# Editing a minibinder against an SRPBCC family protein

The binder covers a largely nonpolar surface of helices and loops, edged by polar and positively charged side chains, on an SRPBCC family protein from Actinomycetes. All structures and binding effects described here are computed predictions, not laboratory measurements.

Target sequence: MATLKLSQSRAVPVPVEEAFDRVLPYPLPEIFRRRSVAIPPIKEVRDQVGEWGSVGQTRTIVTTDGGTLRETLTSLDRPGSFGYTISPLSGPMKPLIASAIGRWSFDSAGTGTRITWAWDITPTTAGRLLMPAFGAMWNSYARKALEEVEAILLK

Starting binder, 65 residues: SKKTIKFAIALLIAAAIVSPIAKALYKYFEENYDDYDNRDYSDRVDDLIERIMYRIFEALEKLLE

Co-folded model of the target and the binder:
């Protein structure tokens, strides 16, 4: 079964090391505050021990509609990228997505950084045929999230 | 709750209606534009699909209430 690969990128006017170091630990609700239909904003994070940035850390993401997802930080290659896995535990994404592999990448772009957020989705059996619609929603959601990241970094 | 279940059903139905439309639209633009790396066109298609998805979802939500 092929997975669905999605990504969105945005260039920001800060150096790569700064972008990586500020984005990695940044509070998720401040980044993911704008909805795309079935994909809700993040309300809060639970069960995080310490600052986010050590491979093997886990946390529970709670969305504004009450859905929950489990995140595990799986790779850290400072300052170029970090990766994680996502498993929906409850909410509207659970019947569609079995799991996703996420990655944030930070590449030099002139004196700034191109930030890429990517997901590699393993859909549920029921979700397989719904992925084109989900992909459009995710693309919009990620574009909005990257706009928030730029705004955060420019403050 | 019954509201949460109805919400999930409406989303699944909306996604089922929209997904073949989305697939066709992405394929059409990819095949018919020489500058397929033009983010402006890709963003416009994403926005159109999102708007269609939102409208169908709202209509289904009212119908299922």
């Amino acid at each position: 079964m092929a997975t669905l690969k999605l990504s969105q990128s945005r260039a920001v006017p800060v150096p790569v090391e700064e972008a990586f170091d500020r984005v990695l630990p940044y509070p998720l609700p401040e980044i993911f505050r704008r909805r795309s239909v079935a994909i809700p904003p993040i309300k809060e994070v639970r069960d995080q021990v310490g600052e986010w940035g050590s491979v093997g850390q886990t946390r529970t993401i709670v969305t504004t509609d009450g859905g929950t997802l489990r995140e595990t930080l799986t790779s850290l290659d400072r300052p170029g990228s970090f990766g994680y896995t996502i498993s929906p535990l409850s909410g509207p994404m659970k019947p569609l997505i079995a799991s996703a592999i996420g990655r944030w990448s930070f590449d030099s772009a002139g004196t700034g950084t191109r930030i890429t957020w990517a997901w590699d989705i393993t859909p549920t059996t029921a979700g397989r045929l719904l992925m084109p619609a989900f992909g459009a929603m995710w693309n919009s959601y990620a574009r909005k999230a990257l706009e928030e990241v730029e705004a955060i970094l420019l403050k | 709750s019954k509201k949460t279940i109805k919400f999930a059903i409406a989303l699944l139905i909306a996604a089922a209606i929209v997904s073949p439309i989305a697939k066709a639209l992405y394929k059409y633009f990819e095949e018919n534009y020489d500058d397929y790396d033009n983010r402006d066109y890709s963003d416009r298609v994403d926005d159109l699909i999102e708007r269609i998805m939102y409208r169908i979802f709202e209509a289904l939500e009212k119908l299922l209430e």

Each trial edits the reference, the best binder so far, which is initially the starting design.

## V45L and E61K

Would the V45L, E61K variant bind less well than the reference? No, it is predicted to bind about as well, and the reference stays. Neither Val45 nor Glu61, in the binder's second helix, steadily touches the target, which may explain the tie. The variant's own placement is uncertain.

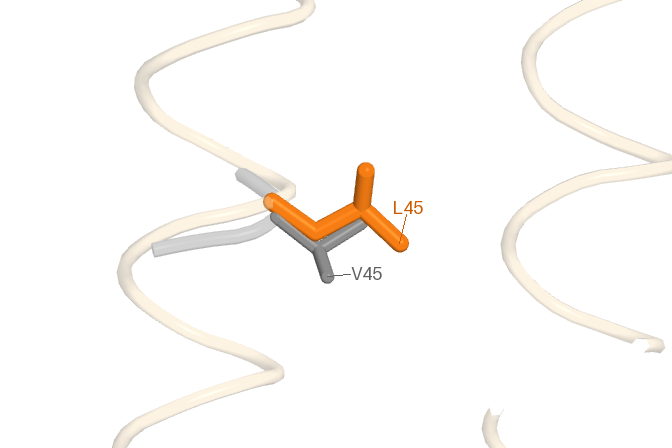
V45L, with no target residue near enough to draw; close-ups show old side chains in gray, new ones in orange and target residues in blue. These views use one predicted model apiece and draw its polar contacts as dashes; some don't hold up in repeat predictions, and the text doesn't count them.

## D47W and E50W

Is the D47W, E50W variant expected to keep, gain or lose binding? It is likely to lose binding, so both edits are dropped. Binder Asp47 forms a salt bridge with target Arg143, while binder Glu50 pairs with target Lys144 and hydrogen-bonds to Ser36 and Ser140. The variant cannot be placed reliably, but bulky, uncharged tryptophans probably suit this polar edge poorly.

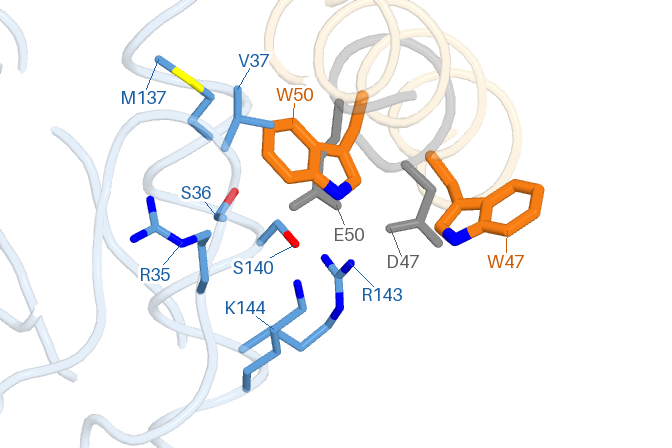
E50W and D47W laid onto the earlier pose, near target Ser36, Ser140, Arg143 and Lys144.

## S19T, K23A and M53L

How do S19T, K23A and M53L alter recognition of the target? Predicted recognition worsens, and the reference stands. Binder Ser19 hydrogen-bonds to the backbone of target Leu130 and Ala133, binder Lys23 rests on target Pro132, and binder Met53 meets target Val37 and Met137. Branching or shortening these side chains could disturb any of those fits, but no dependable structure shows which.

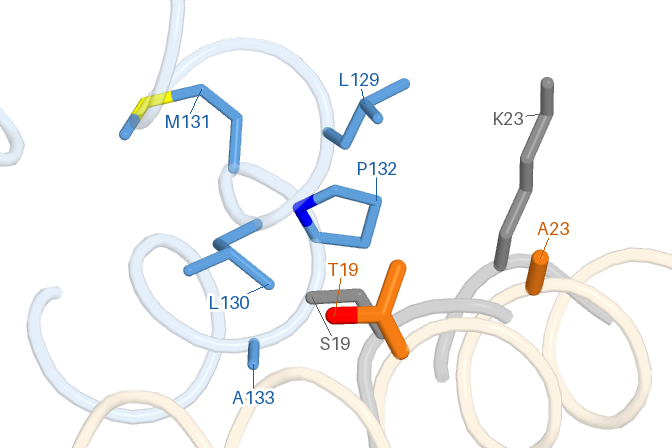
S19T and K23A near target Leu130, Pro132 and Ala133.

## K23R, I49M and E50F

Do K23R, I49M and E50F leave binding unchanged? No, computed binding goes down, and none is kept. Phenylalanine cannot reproduce binder Glu50's polar bonds, a plausible cause. The other edits may disturb contacts with target Pro132 and Ala136, though the new arrangement is unresolved.

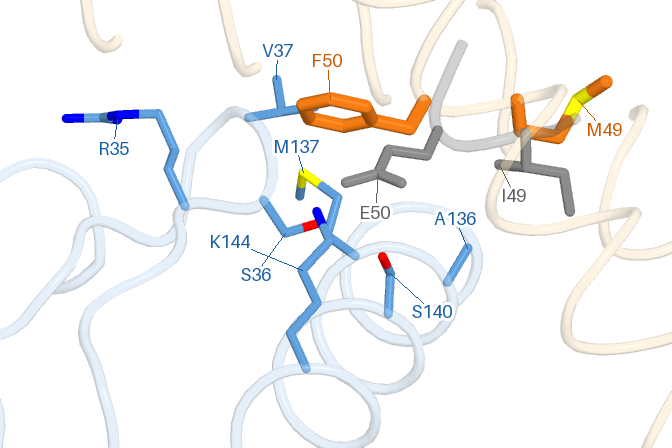
E50F and I49M laid onto the earlier pose, near target Ser36, Ala136, Ser140 and Lys144.

## L12P, S19Q and Y26V

If L12P, S19Q and Y26V were the only differences from the reference, would binding remain the same? No, it is predicted to decrease, and the variant is discarded. Proline replaces a leucine lying against target Leu96 and may distort the binder's first helix. Glutamine may be too long for binder Ser19's niche, while binder Tyr26 only grazes the target. No reliable structure tests these ideas.

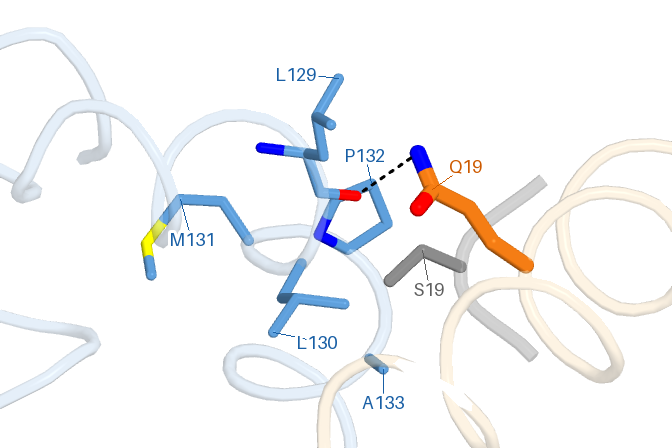
S19Q beside target Leu129 through Ala133.

## A16I and D46E

Should we worry that A16I and D46E might harm binding? Yes, binding is predicted to worsen, so the reference stays. Binder Asp46 hydrogen-bonds to target Asn139 and pairs with Arg143. Glutamate keeps the charge but may overreach, and isoleucine may crowd target Leu130, which binder Ala16 just brushes. The variant's contacts are uncertain.

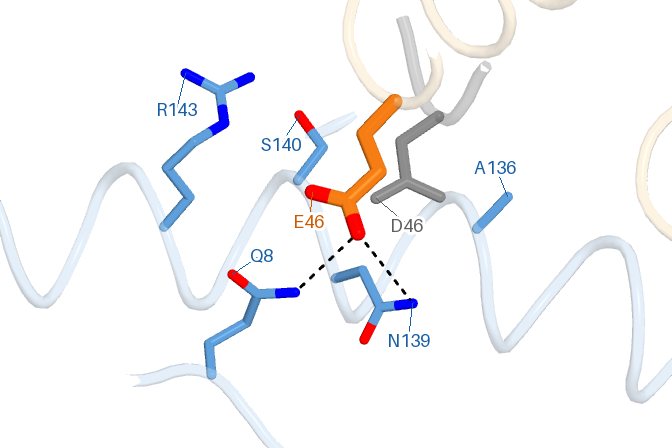
D46E near target Asn139, Ser140 and Arg143.

## I49M and E50Q

Would the I49M, E50Q variant bind less well than the reference? Yes, it is modelled to bind less well and is set aside. Glutamine can hydrogen-bond but cannot form a salt bridge with target Lys144. Charge may therefore matter, although the variant has no settled placement and I49M also changes the side chain facing target Ala136.

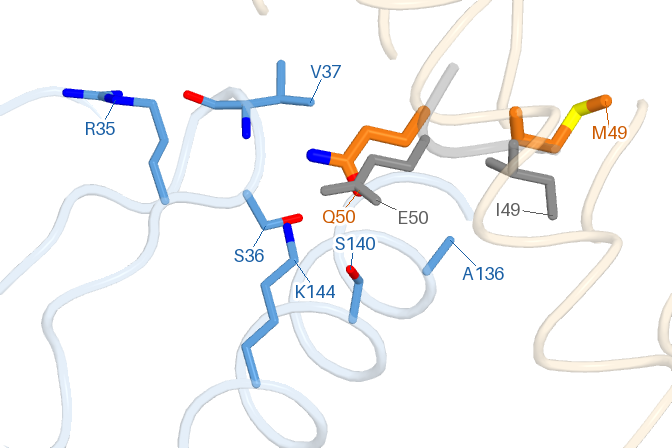
E50Q and I49M laid onto the earlier pose, near target Ser36, Ala136, Ser140 and Lys144.

## A22L and Y26I

Should the A22L, Y26I variant keep, gain or lose binding? It is expected to lose binding, and neither edit survives. Binder Ala22 sits against target Pro132, which binder Tyr26 skims. Leucine may be too large for that gap, though there is no trustworthy complex to confirm it.

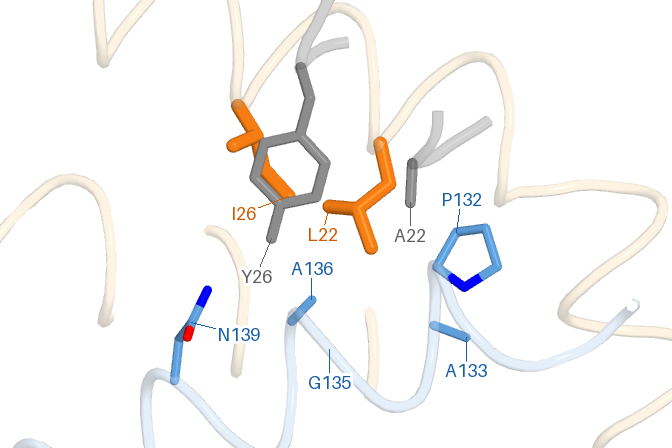
A22L and Y26I near target Pro132, Ala136 and Asn139.

## A15L and F29V

How do A15L and F29V change recognition of the target? Predicted recognition improves greatly, and this variant becomes the reference. In the binder's first helix, Ala15 touches only target Leu130, whereas leucine also reaches target Leu96, Ala133 and Met137. Binder Tyr54 gains a hydrogen bond to target Val37's backbone. Binder position 29 has no steady contact either way, so filling the hydrophobic hollow is the likelier explanation, though neither edit is tested alone.

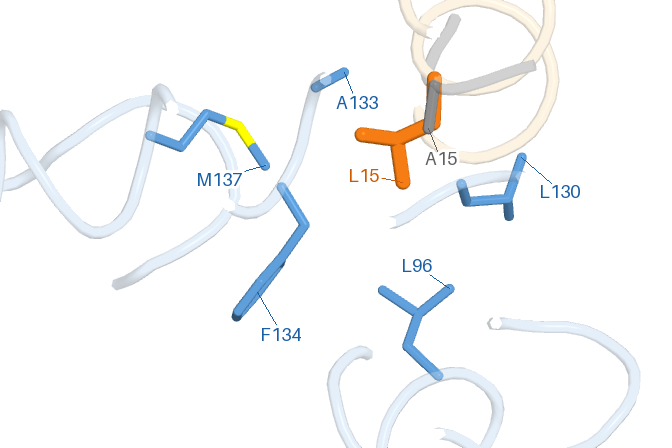
A15L among target Leu96, Leu130, Ala133, Phe134 and Met137.

## V18I, D43E and Y54I

Do V18I, D43E and Y54I leave binding unchanged? No, predicted binding falls, and the edits are dropped. Binder Ile18 still meets target Ala133. Binder Glu43 touches target Arg143 without aspartate's salt bridge, and binder Ile54 touches target Val37 without tyrosine's hydrogen bond. These contacts alone do not establish the cause.

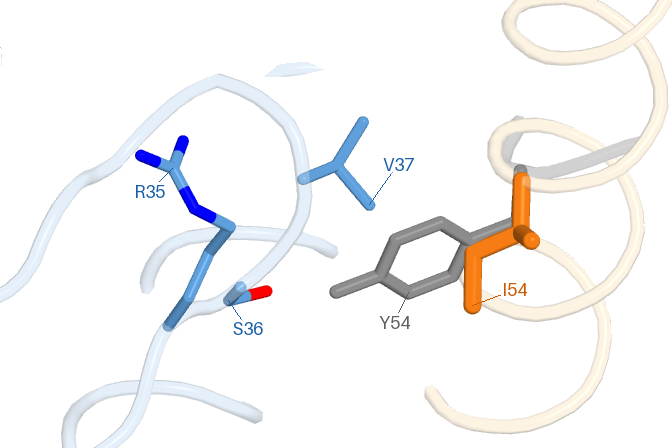
Y54I beside target Arg35, Ser36 and Val37.

## T4L, D43Q and Y54L

With only T4L, D43Q and Y54L changed, would binding remain the same? No, it is predicted to increase, and all three enter the reference. Binder Leu4 brushes target Asp65, Gly91 and Pro92, where threonine has no steady contact, and binder Ile49 gains target Ala133. Binder Gln43 rests on target Arg143, while binder Leu54 grazes target Val37. The same polar bonds vanish as in the previous trial, so they appear dispensable.

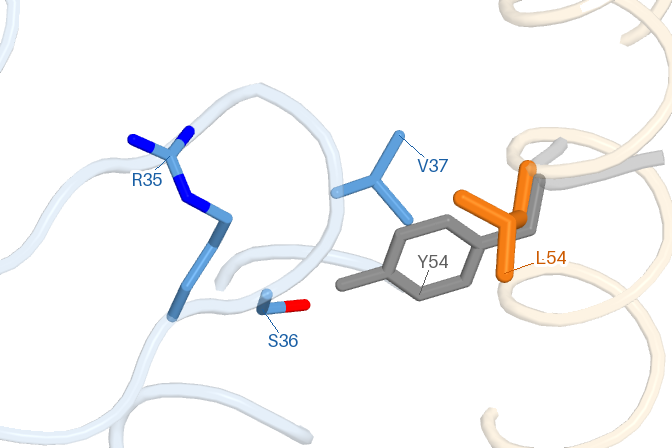
Y54L beside target Arg35, Ser36 and Val37.

## A8S and L12F

Is there reason to fear that A8S and L12F spoil binding? No, they are predicted to enhance it, and both are carried forward. Binder Phe12 keeps leucine's contacts with target Pro95 and Leu96 and adds Leu130. Binder Ser8 and Leu4 settle against target Pro92, and binder Leu54 against target Val37. Closer packing overall may explain the gain.

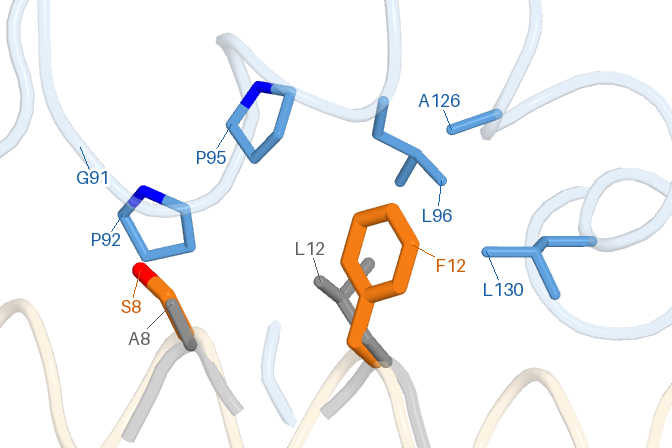
L12F and A8S near target Pro92, Pro95, Leu96 and Leu130.

## F7D, L48I and L54A

Would the F7D, L48I, L54A variant bind less well? No, it is predicted to bind better and becomes the reference. Binder positions 7 and 48 lack steady target contacts before and after, and binder Ala54 scarcely reaches target Val37. Binder Leu11 gains target Leu96, but the contacts do not clearly explain the improvement.

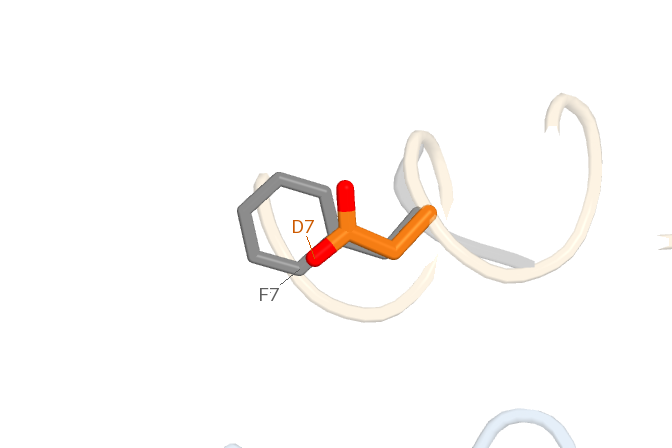
F7D, with no target residue near enough to draw.

## F12I, I49V and A54L

Is the F12I, I49V, A54L variant expected to keep, gain or lose binding? It is likely to keep it, so the reference stays. Binder Ile12 trades target Leu96, Ala126 and Leu130 for Pro95, and binder Leu4 loses target Pro92. Binder Val49 retains target Ala133 and Ala136, while binder Leu54 regains target Val37. Gains and losses may offset each other.

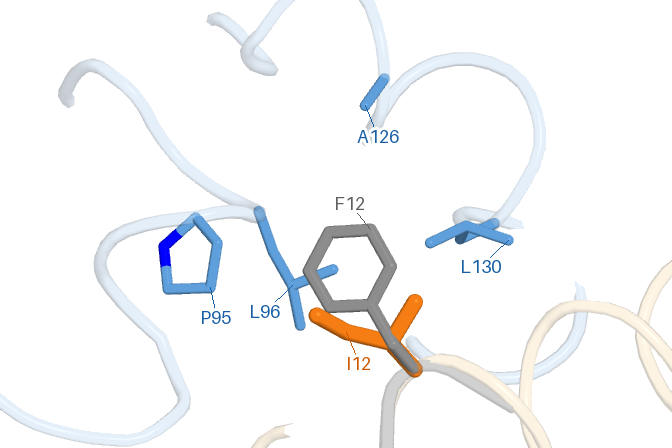
F12I near target Pro95, Leu96, Ala126 and Leu130.

## S19N, I49V and A54L

How do S19N, I49V and A54L affect recognition? Modelled recognition worsens, and none is kept. Binder Asn19 hydrogen-bonds to the backbone of target Leu129 instead of Leu130, retaining the bond to Ala133. Binder Ala22 gains target Ala133, but binder Val18 and Val49 lose it, and binder Ser8 leaves target Pro92. The larger asparagine may shift the first helix.

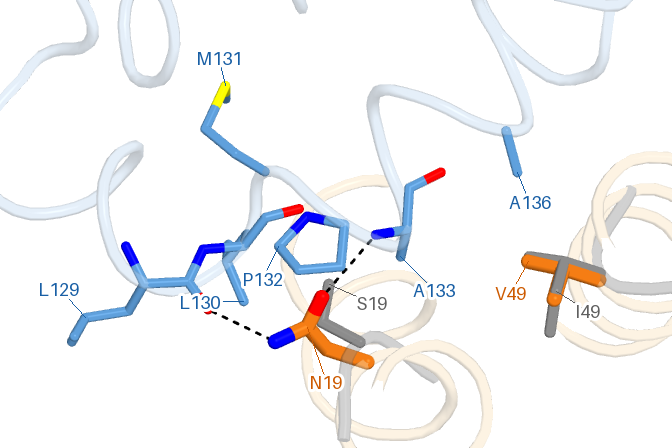
S19N and I49V near target Leu129, Leu130, Ala133 and Ala136.

## K23I and M53L

Do K23I and M53L leave binding unchanged? No, computed binding drops, and the reference stands. Binder Ile23 keeps target Pro132, while binder Leu53 keeps target Val37 but exchanges Met137 for Ala133. Binder Leu4 and Ser8 both lose target Pro92. Methionine's reach may matter, although M53L is never tested alone.

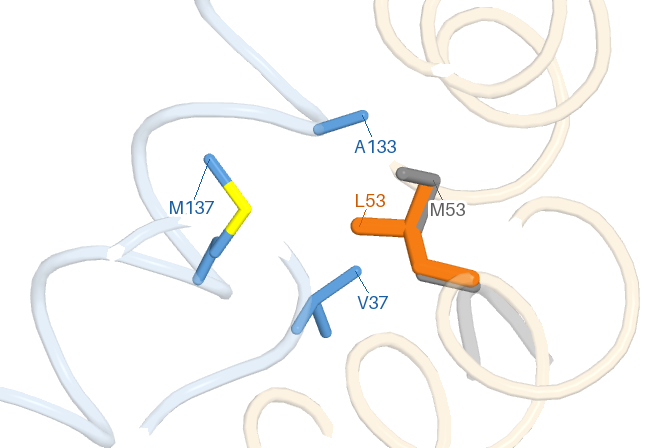
M53L near target Val37, Ala133 and Met137.

## F12I and S19N

If F12I and S19N were the only differences, would binding remain the same? No, it is expected to decrease, and both are discarded. Binder Ile12 again meets only target Pro95, binder Asn19 again switches to target Leu129, and binder Asp7 approaches the like-charged target Asp65. F12I also appears in a tie, whereas every variant replacing binder Ser19 fares worse, making S19N the likelier cause.

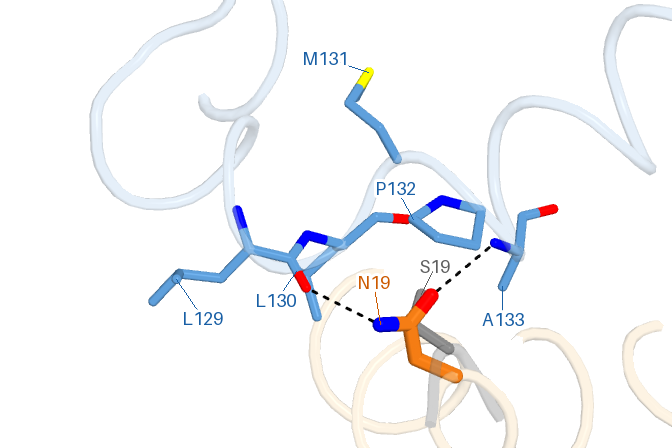
S19N beside target Leu129 through Ala133.

## Y26F, E50D and F57L

Should we worry that Y26F, E50D and F57L might harm binding? Yes, binding is predicted to worsen greatly, and the edits are dropped. Aspartate keeps binder Glu50's charge but may fall short of target Ser36, Ser140 and Lys144. Leucine may cover target Val37 and Ala38 less fully than binder Phe57, while Y26F alters only a glancing contact. Without a reliable structure, the blame remains unassigned.

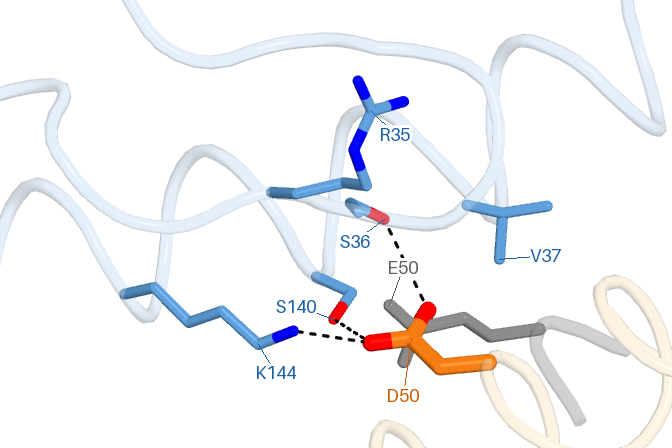
E50D near target Ser36, Ser140 and Lys144.

## The resulting binder

The best design comes from the F7D, L48I, L54A trial and is predicted to bind far better than the start, with a confidently modelled interface. Altogether it carries T4L, F7D, A8S, L12F, A15L, F29V, D43Q, L48I and Y54A.

Final sequence: SKKLIKDSIALFIALAIVSPIAKALYKYVEENYDDYDNRDYSQRVDDIIERIMARIFEALEKLLE

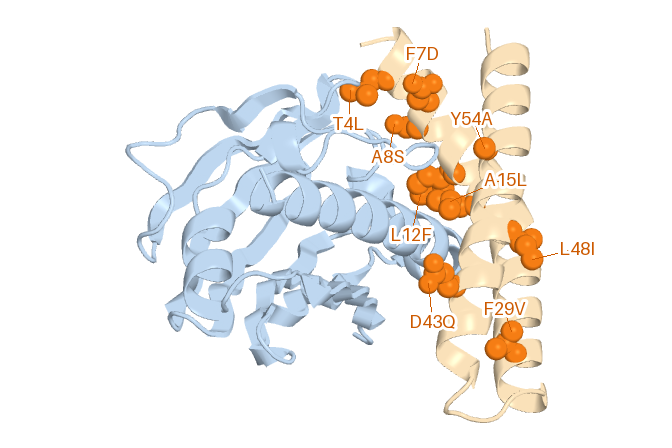
The final complex, with the target pale blue, the binder pale orange and side chains that differ from the start as orange spheres.

## What this target wants

Along the binder's first helix, the predictions favor substantial hydrophobic side chains at 11, 12 and 15, covering the patch around target Leu96 and Leu130, with binder Leu4 and Ser8 against target Pro92. Near target Pro132 they favor small residues: alanine at binder position 22 and serine at 19, which bonds to the target backbone.

Along the second helix, they favor binder Asp46, Asp47 and Glu50 facing target Arg143 and Lys144, an aliphatic residue at binder position 49, and binder Met53 and Phe57 over target Val37.

Because every trial combines edits, single-position lessons remain inferences. The predictions suggest avoiding proline in the first helix, larger residues at binder positions 19 and 22, leucine at 53, and changes to the charge or length of binder Glu50.